Mutating an antibody Fv against an acidic protein surface

The surface covered by this antibody Fv lay on a pyridoxamine 5'-phosphate oxidase family protein from Haloferacales. It comprised a charged helix near the start of the chain, a loop bearing adjacent aspartates, and neighbouring stretches of strand. All structures and outcomes described here reflect how a structure prediction model saw the interface, and none was measured in a laboratory.

Target sequence: MTFELSDFPYTYTIGMTDRERDEKLSAESVGVLGLAAENTAYCVPVGYHYGDDRLIIRLLFGPQSKKRGYLDKTETAMFVVYGHEGPRDSWSIIVRGSLTRIPDSTFSIAECRSMFGPVRLFGENVDEATVELYELQPTSIVGRRT

Starting design: VH: EVQLVQSGAEVKKPGASVKVSCKASGYNIANFAIYWVRQAPGQGLEWIGEIEPRTGQTNFNEKFKSRATLTVDTSTSTAYLELSSLRSEDTAVYYCARNWRLRYWGQGTLVTVSS VL: DIQMTQSPSSLSASVGDRVTITCKASQNIGDELAWFQQKPGKAPKGLIYSAYKLRSGVPSRFSGSGSGTDFTLTISSLQPEDFATYYCQQHHSSTLTFGQGTKVEIK

Here is the predicted structure of the unmutated complex.
Amino acid sequence: MTFELSDFPYTYTIGMTDRERDEKLSAESVGVLGLAAENTAYCVPVGYHYGDDRLIIRLLFGPQSKKRGYLDKTETAMFVVYGHEGPRDSWSIIVRGSLTRIPDSTFSIAECRSMFGPVRLFGENVDEATVELYELQPTSIVGRRT
Amino acid sequence: EVQLVQSGAEVKKPGASVKVSCKASGYNIANFAIYWVRQAPGQGLEWIGEIEPRTGQTNFNEKFKSRATLTVDTSTSTAYLELSSLRSEDTAVYYCARNWRLRYWGQGTLVTVSS
Amino acid sequence: DIQMTQSPSSLSASVGDRVTITCKASQNIGDELAWFQQKPGKAPKGLIYSAYKLRSGVPSRFSGSGSGTDFTLTISSLQPEDFATYYCQQHHSSTLTFGQGTKVEIK
Repeated sequence: MTFELSDFPYTYTIGMTDRERDEKLSAESVGVLGLAAENTAYCVPVGYHYGDDRLIIRLLFGPQSKKRGYLDKTETAMFVVYGHEGPRDSWSIIVRGSLTRIPDSTFSIAECRSMFGPVRLFGENVDEATVELYELQPTSIVGRRT
Repeated sequence: EVQLVQSGAEVKKPGASVKVSCKASGYNIANFAIYWVRQAPGQGLEWIGEIEPRTGQTNFNEKFKSRATLTVDTSTSTAYLELSSLRSEDTAVYYCARNWRLRYWGQGTLVTVSS
Repeated sequence: DIQMTQSPSSLSASVGDRVTITCKASQNIGDELAWFQQKPGKAPKGLIYSAYKLRSGVPSRFSGSGSGTDFTLTISSLQPEDFATYYCQQHHSSTLTFGQGTKVEIK
């Protein structure tokens, strides 16, 4: 038995303008970062800041962080922000690109606090975790909406 | 490093057309809209229009809508402004800029329209 | 079109002075206003976006304030490199417009 597309309700999307993408990225604060190593994907929700045309991602590393291993091997990362507020009110933005570590001295502590919300921890020992900032330099940014 | 490099200065007669190029490097030109702004000698800044590279969709200042054409060639990473039916008051420096917040600007292209 | 009117058209100041430039919109534009600096022979450079947010790499002596129709750019202690022309720009409507500019000259 084979499903037909007409067996399901559907709606079309349209491409976002540059302004629409910028506004959505600027308004949100959390997205999903996709990393890859040796044909294995690793996805994690992360806090981010988008301002002044820069996409800055805050990464938390524990002592045995799987994230660091994937980060070191990932050539092209994926970053996804999306929203769904109703059946005909949804959008997504997909960014592909490379991650470059931002030197720790680039932003003051005050600047970092203004850029991000609180770190979300699941039982990690605060004294053993580290925070690093990365800029995602896009090779593509594609946004769609209903 | 994001750079927008524009074509060189042009001298034109009234009634002619000019085509100014804007070559993007350091990013994928398809990712952001390209805006065009001009500045007549001793005057302020005037927005001409913008183009969304992925769709070709444009938006223009009504003043220029009948005479301006915006295009982007993503394969060469180059945006173009063509302005036709030139008049002496079109003498200005023409700038391209990246996205609606106008963060990155080209160096400008002087277009002189004289008899 | 939304008209943007800057005051003053020009001013003279000394290094170390506090400088204030105002911009008035012909209608309510919320916080959808940017400030630009331009030096002779150069392209404009963005300083402030969203009325008060400082662009990266811009010195903290620059600040912006205001909403609605009345906006202010402040330079808390003028430096030699700050002698330039300053423009406000609104992006509330689909038609972008700039103020006429304020030239800041050395006294």

Numbering runs sequentially along each chain and follows no antibody scheme. Binder residues are marked VH or VL, and unmarked residues belong to the target. Each candidate was built on, and compared with, the best design so far, called the reference.

The first candidate carried VH Asn99Val, replacing a CDR-H3 asparagine that hydrogen-bonded to Asp53 in the target loop. It ranked far worse than the starting design and could not be placed reliably on the target. Valine has no side-chain donor, so it probably left the aspartate facing a nonpolar group in place of a partner.

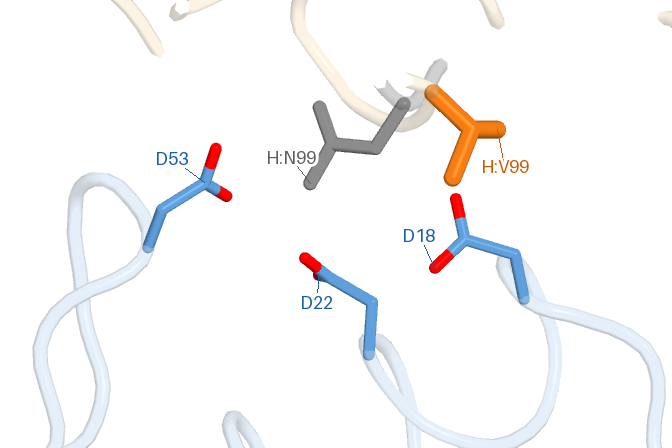
VH Asn99Val overlaid on the reference pose, with the old side chain in gray, the new one in orange, and target Asp18, Asp22 and Asp53 in blue. In every panel, a dashed line is a polar contact in that particular model; the text goes by what most predictions agree on, which may be fewer bonds.

VH Arg98Lys/Asn99Pro altered both that asparagine and the preceding arginine, which formed a salt bridge with Asp53. Predicted affinity fell sharply, and no dependable binding geometry emerged. Proline cannot donate a hydrogen bond and may have distorted the loop, while lysine has a shorter reach than arginine, but their effects could not be separated.

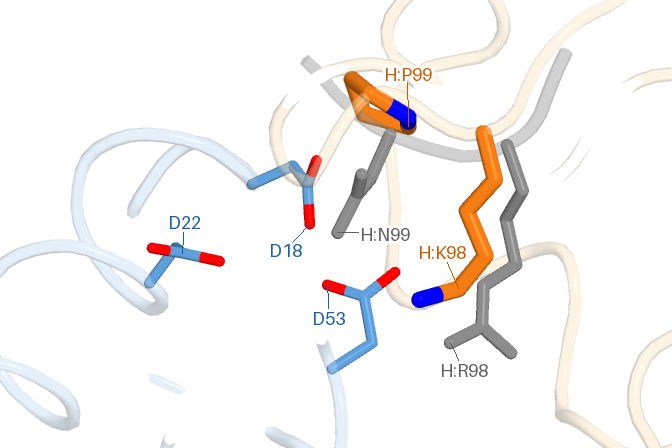
VH Arg98Lys/Asn99Pro superimposed on the reference pose, near target Asp18, Asp22 and Asp53.

Next came VH Asn28Ser/Arg103Val. The CDR-H1 asparagine had hydrogen-bonded to the backbone of Thr139. The CDR-H3 arginine had rested against Asp52 and Asp53, engaging Asp52 through a salt bridge and a hydrogen bond to its backbone. The candidate scored below the reference, and its placement was uncertain. Either shorter side chain might have forfeited a polar contact.

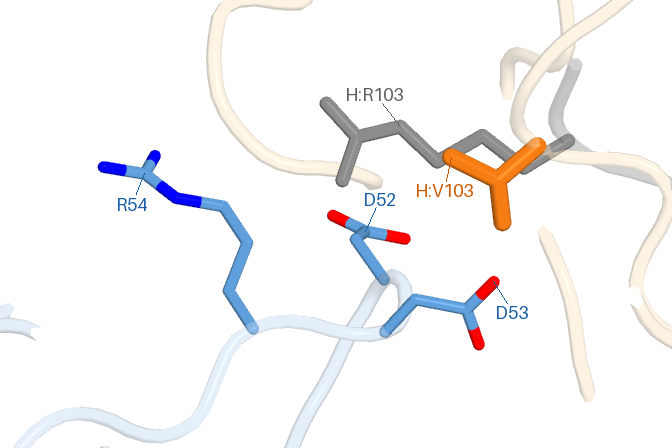
VH Arg103Val beside target Asp52, Asp53 and Arg54.

VH Asn31Gln/Glu52Asn involved CDR-H1 and CDR-H2. VH Asn31 had lain against Ser140 and Ile141, hydrogen-bonding to the Ile141 backbone and, through its own backbone, to Arg21. VH Glu52 had touched Thr17 and Asp18 and hydrogen-bonded to the Asp18 backbone. Predicted binding was greatly reduced, with no trustworthy new contacts to inspect. Bonds to a backbone demand precise spacing, which either change in length could have upset.

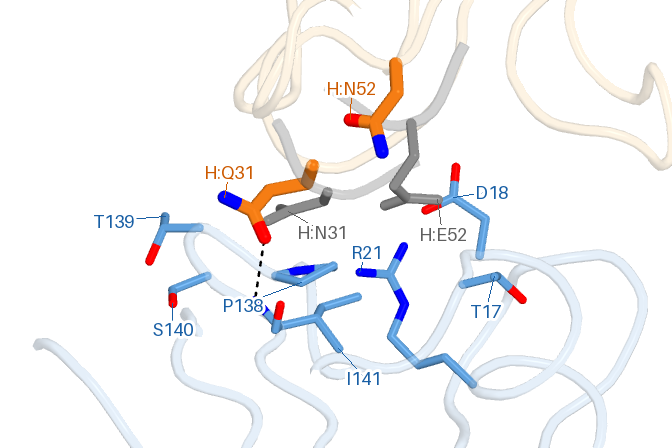
VH Asn31Gln/Glu52Asn with target Thr17, Asp18, Arg21 and the strand from Pro138 to Ile141.

VH Asn31Gly removed the side chain that met Ser140 and Ile141. This candidate scored far below the reference, and the model found no convincing arrangement for the complex. Glycine offers neither an amide nor much packing surface, and its flexibility may also have loosened the backbone that bonded to Arg21.

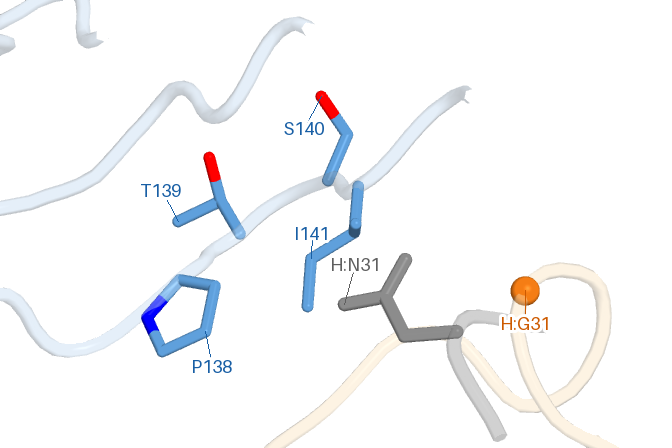
VH Asn31Gly overlaid on the reference pose, alongside target Pro138, Thr139, Ser140 and Ile141.

VH Asn31Gln, now on its own, kept the amide that had bonded to the Ile141 backbone but extended it by a methylene group. Predicted affinity decreased steeply, and the binding mode was unresolved. Since both removing and lengthening the side chain were costly, the site appeared to need an amide at the reach of asparagine.

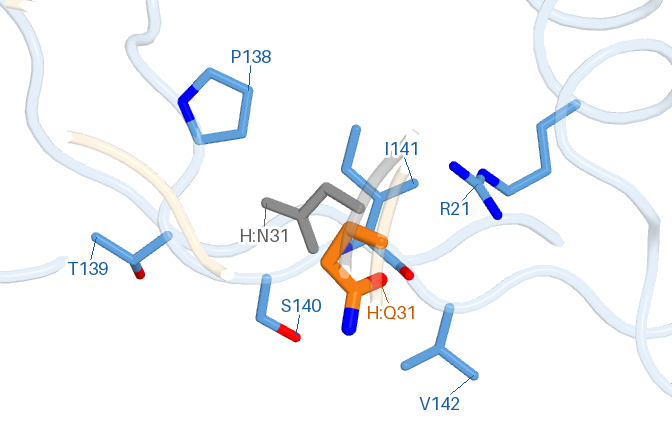
VH Asn31Gln near target Arg21, Ser140, Ile141 and Val142.

In VH Ala33Phe/Asn99Glu, an aromatic ring replaced the CDR-H1 methyl group that touched Asp18, and a carboxylate replaced the amide bonded to Asp53. The pair ranked worse than the reference and gave no reliable pose. Repulsion between glutamate and Asp53 was a plausible cause, although this candidate alone could not apportion the loss.

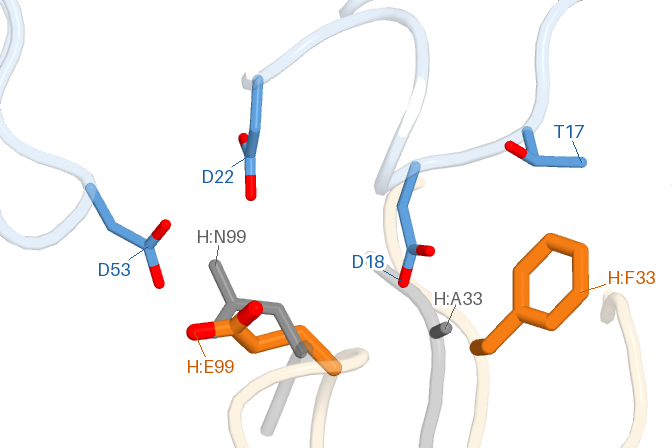
VH Ala33Phe/Asn99Glu with target Thr17, Asp18, Asp22 and Asp53.

The single mutation VH Asn99Glu changed the same partner of Asp53 while leaving VH Ala33 in place. Predicted affinity fell a long way, and the contacts were again uncertain. Like valine and proline, ionized glutamate cannot donate a side-chain hydrogen bond, which suggested a common cause for the losses at this position. The milder decline of the preceding pair hinted that VH Ala33Phe had offset some of the damage.

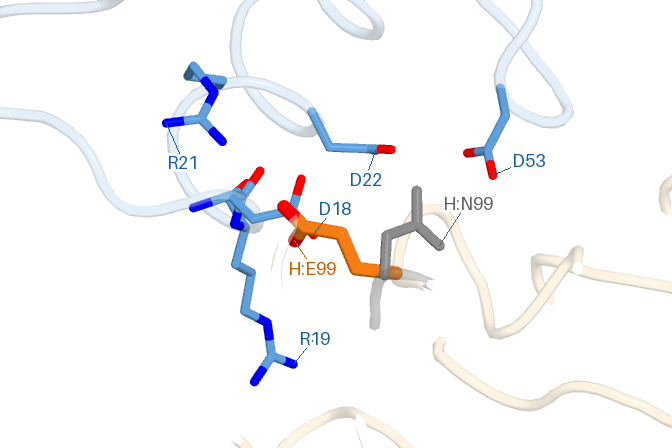
VH Asn99Glu superimposed on the reference pose, among target Asp18, Arg19, Arg21, Asp22 and Asp53.

VH Arg103Gln neutralized the residue that lay across Asp52 and Asp53 and formed a salt bridge with Asp52. Predicted binding was essentially unchanged, so the starting design remained the reference. Glutamine gave up the salt bridge and the Asp53 contact, but still touched Asp52 and bonded to its backbone, while VH Trp100 gained a hydrogen bond to Asp22. The charge thus seemed dispensable when a polar side chain preserved the backbone bond, something the earlier valine could not have done.

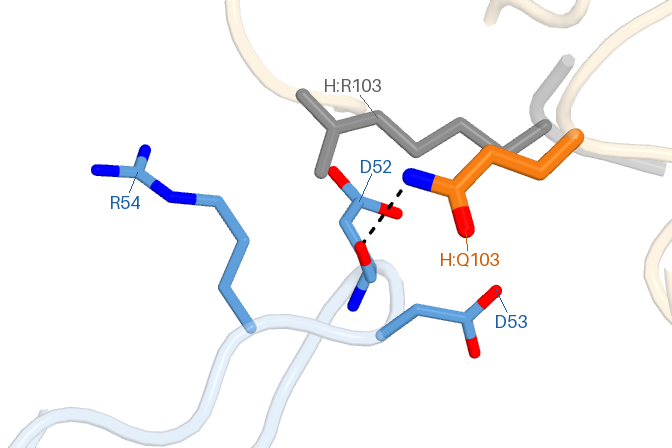
VH Arg103Gln beside target Asp52, Asp53 and Arg54.

VH Arg101Lys exchanged one basic residue for another in CDR-H3, where arginine had leaned against Asp22 of the helix and formed a salt bridge with it. The candidate ranked better and became the reference. Lysine made salt bridges with both Asp22 and Asp53, while VH Arg103 lost its packing against Asp53. The compact ammonium group probably fitted between the carboxylates, linking the target's helix and loop.

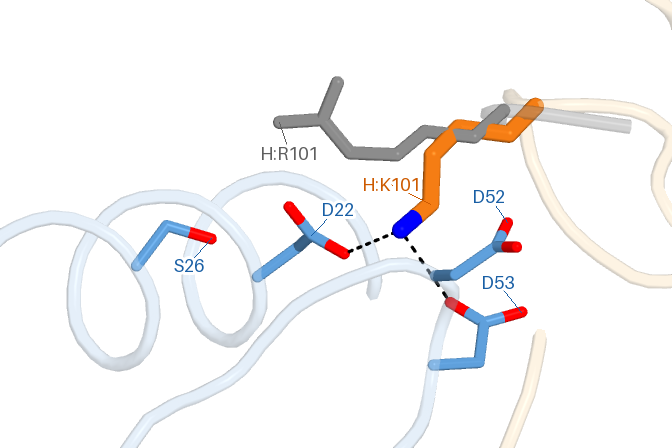
VH Arg101Lys with target Asp22, Ser26, Asp52 and Asp53.

On this new background, VH Phe32Thr replaced the CDR-H1 ring that sat against Asp18 and Ile141. Predicted affinity decreased greatly, and the Fv had no well-defined position on the target. Threonine was probably too small to span the gap from helix to strand or to cover the nonpolar isoleucine.

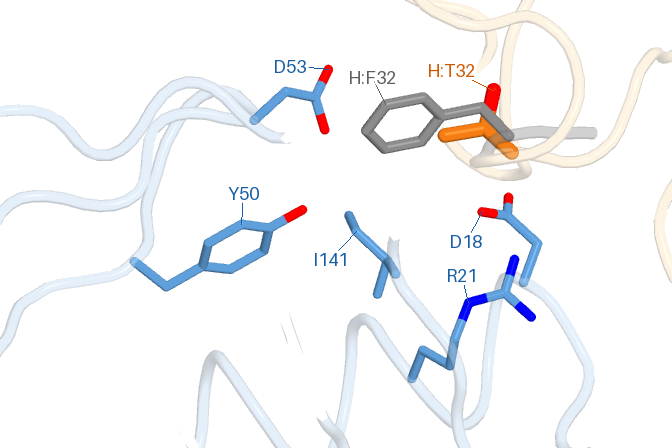
VH Phe32Thr among target Asp18, Arg21, Tyr50, Asp53 and Ile141.

VH Glu52Leu put a hydrocarbon side chain in place of the glutamate, which in the current reference formed a salt bridge with Arg21 in addition to its contacts with Thr17 and Asp18. It ranked far worse, and no credible docking was obtained. Leucine can neither accept a hydrogen bond from the Asp18 backbone nor pair with arginine, which likely explained the loss.

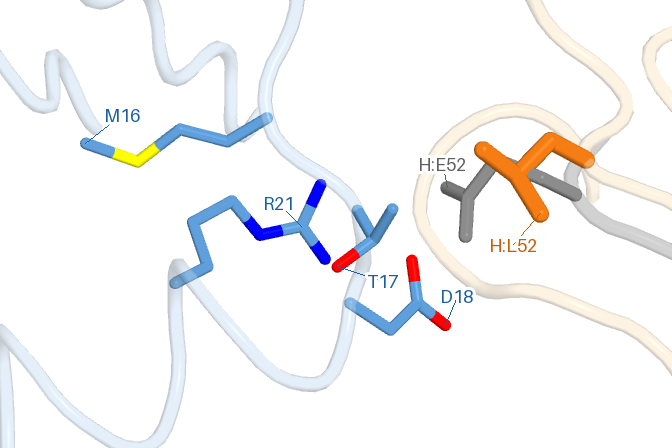
VH Glu52Leu near target Met16, Thr17, Asp18 and Arg21.

Another candidate combined mutations in both chains, VH Phe32Tyr/VL Asp31Asn. The phenylalanine had contacted Asp18 and Ile141, whereas the CDR-L1 aspartate had no persistent contact with the target. Predicted affinity rose, and both mutations were carried forward. Tyrosine kept the same packing partners, consistent with a need for a large ring, and the new asparagine likewise made no lasting contact. The contacts therefore did not explain the gain. Removing a negative charge from a binder facing an acidic target may have helped, but neither mutation was tested alone.

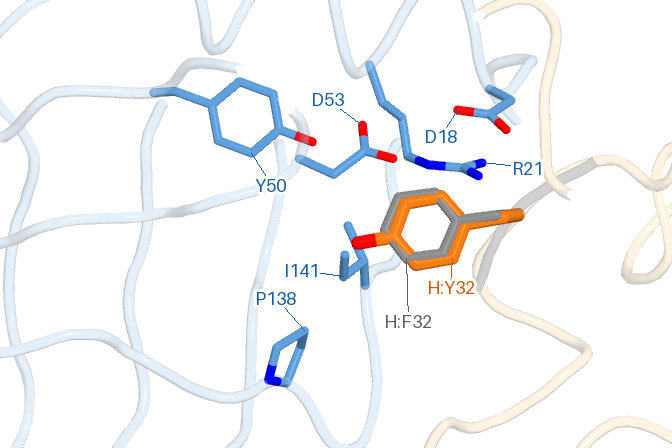
VH Phe32Tyr with target Asp18, Arg21, Tyr50, Asp53, Pro138 and Ile141.

VH Glu52Tyr replaced the carboxylate that now touched Thr17, bonded to the Asp18 backbone and paired with Arg21. The result scored far below the reference, with its orientation left in doubt. Tyrosine can form hydrogen bonds but is bulky and neutral. Together with the leucine and the asparagine-containing pair, it suggested that this site at the start of the helix preferred a negative charge with the reach of glutamate.

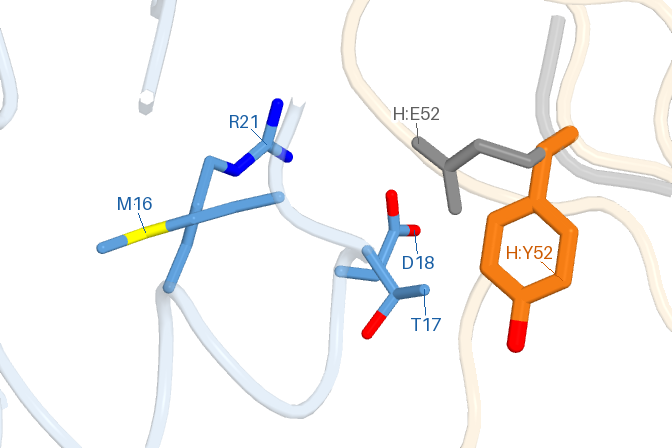
VH Glu52Tyr near target Met16, Thr17, Asp18 and Arg21.

VH Arg54Thr shortened a CDR-H2 side chain that had hydrogen-bonded to the Ile141 backbone and lain against Val142. Predicted binding was improved, making this candidate the reference. Threonine had no stable contact with the target. Elsewhere, VH Tyr32 gained packing against Asp53, and VL Tyr49 lost a hydrogen bond to the Asp52 backbone. These changes did not clearly account for the improvement, though dropping a long, flexible arginine may have let the neighbouring loops settle differently.

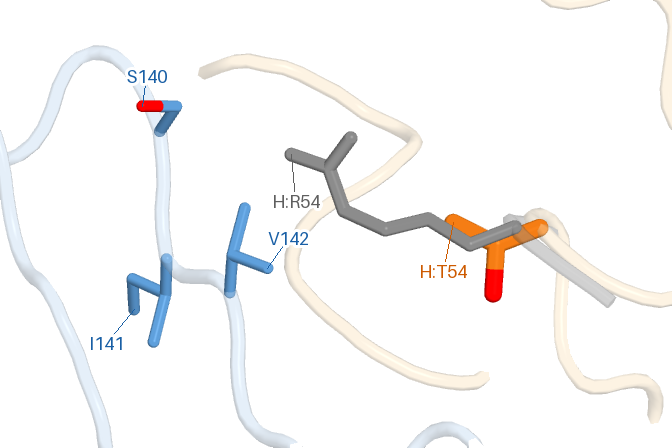
VH Arg54Thr alongside target Ser140, Ile141 and Val142.

VH Arg98His substituted an imidazole for the guanidinium group that formed a salt bridge with Asp53. Predicted affinity fell substantially, and the mutation was not kept. Histidine made no sustained target contact, and VH Tyr32 lost its packing against Asp53. VH Arg103 gained packing and a salt bridge with that aspartate, while VH Glu52 came close to the like charge of Asp18. Being shorter and mostly neutral, histidine probably could not hold Asp53, and the rearrangement apparently did not compensate.

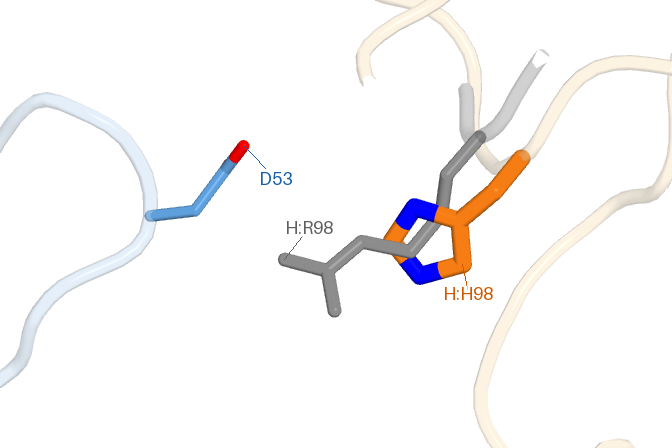
VH Arg98His and target Asp53.

The best design overall was the reference established by VH Arg54Thr. It carried VH Phe32Tyr/Arg54Thr/Arg101Lys and VL Asp31Asn, and it ranked far better than the starting design, although its interface was predicted with only moderate confidence.

Final design: VH: EVQLVQSGAEVKKPGASVKVSCKASGYNIANYAIYWVRQAPGQGLEWIGEIEPTTGQTNFNEKFKSRATLTVDTSTSTAYLELSSLRSEDTAVYYCARNWKLRYWGQGTLVTVSS VL: DIQMTQSPSSLSASVGDRVTITCKASQNIGNELAWFQQKPGKAPKGLIYSAYKLRSGVPSRFSGSGSGTDFTLTISSLQPEDFATYYCQQHHSSTLTFGQGTKVEIK

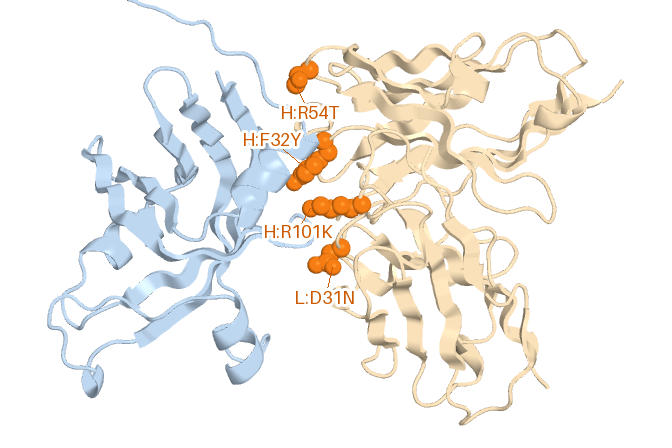
The whole final complex, with the target in pale blue, the binder in pale orange and the side chains that differ from the start as orange spheres.

Against this target, the predictions favored a CDR-H3 that met the aspartates with positive charges and hydrogen-bond donors: arginine at VH 98 and asparagine at VH 99 for Asp53, and lysine at VH 101 to reach both Asp22 and Asp53. They also favored asparagine at VH 31 for the strand backbone, an aromatic ring at VH 32 between Asp18 and Ile141, and glutamate at VH 52 for the Asp18 backbone and Arg21. VH Trp100 covered the helix and VL Arg55 paired with Asp52, but neither was varied. There was more latitude at VH 103, where glutamine served about as well as arginine, and at VH 54, where threonine was preferred despite its lack of contacts. The predictions disfavored nonpolar or acidic residues at VH 99, histidine at VH 98, a change of length at VH 31, a small side chain at VH 32 and neutral replacements at VH 52.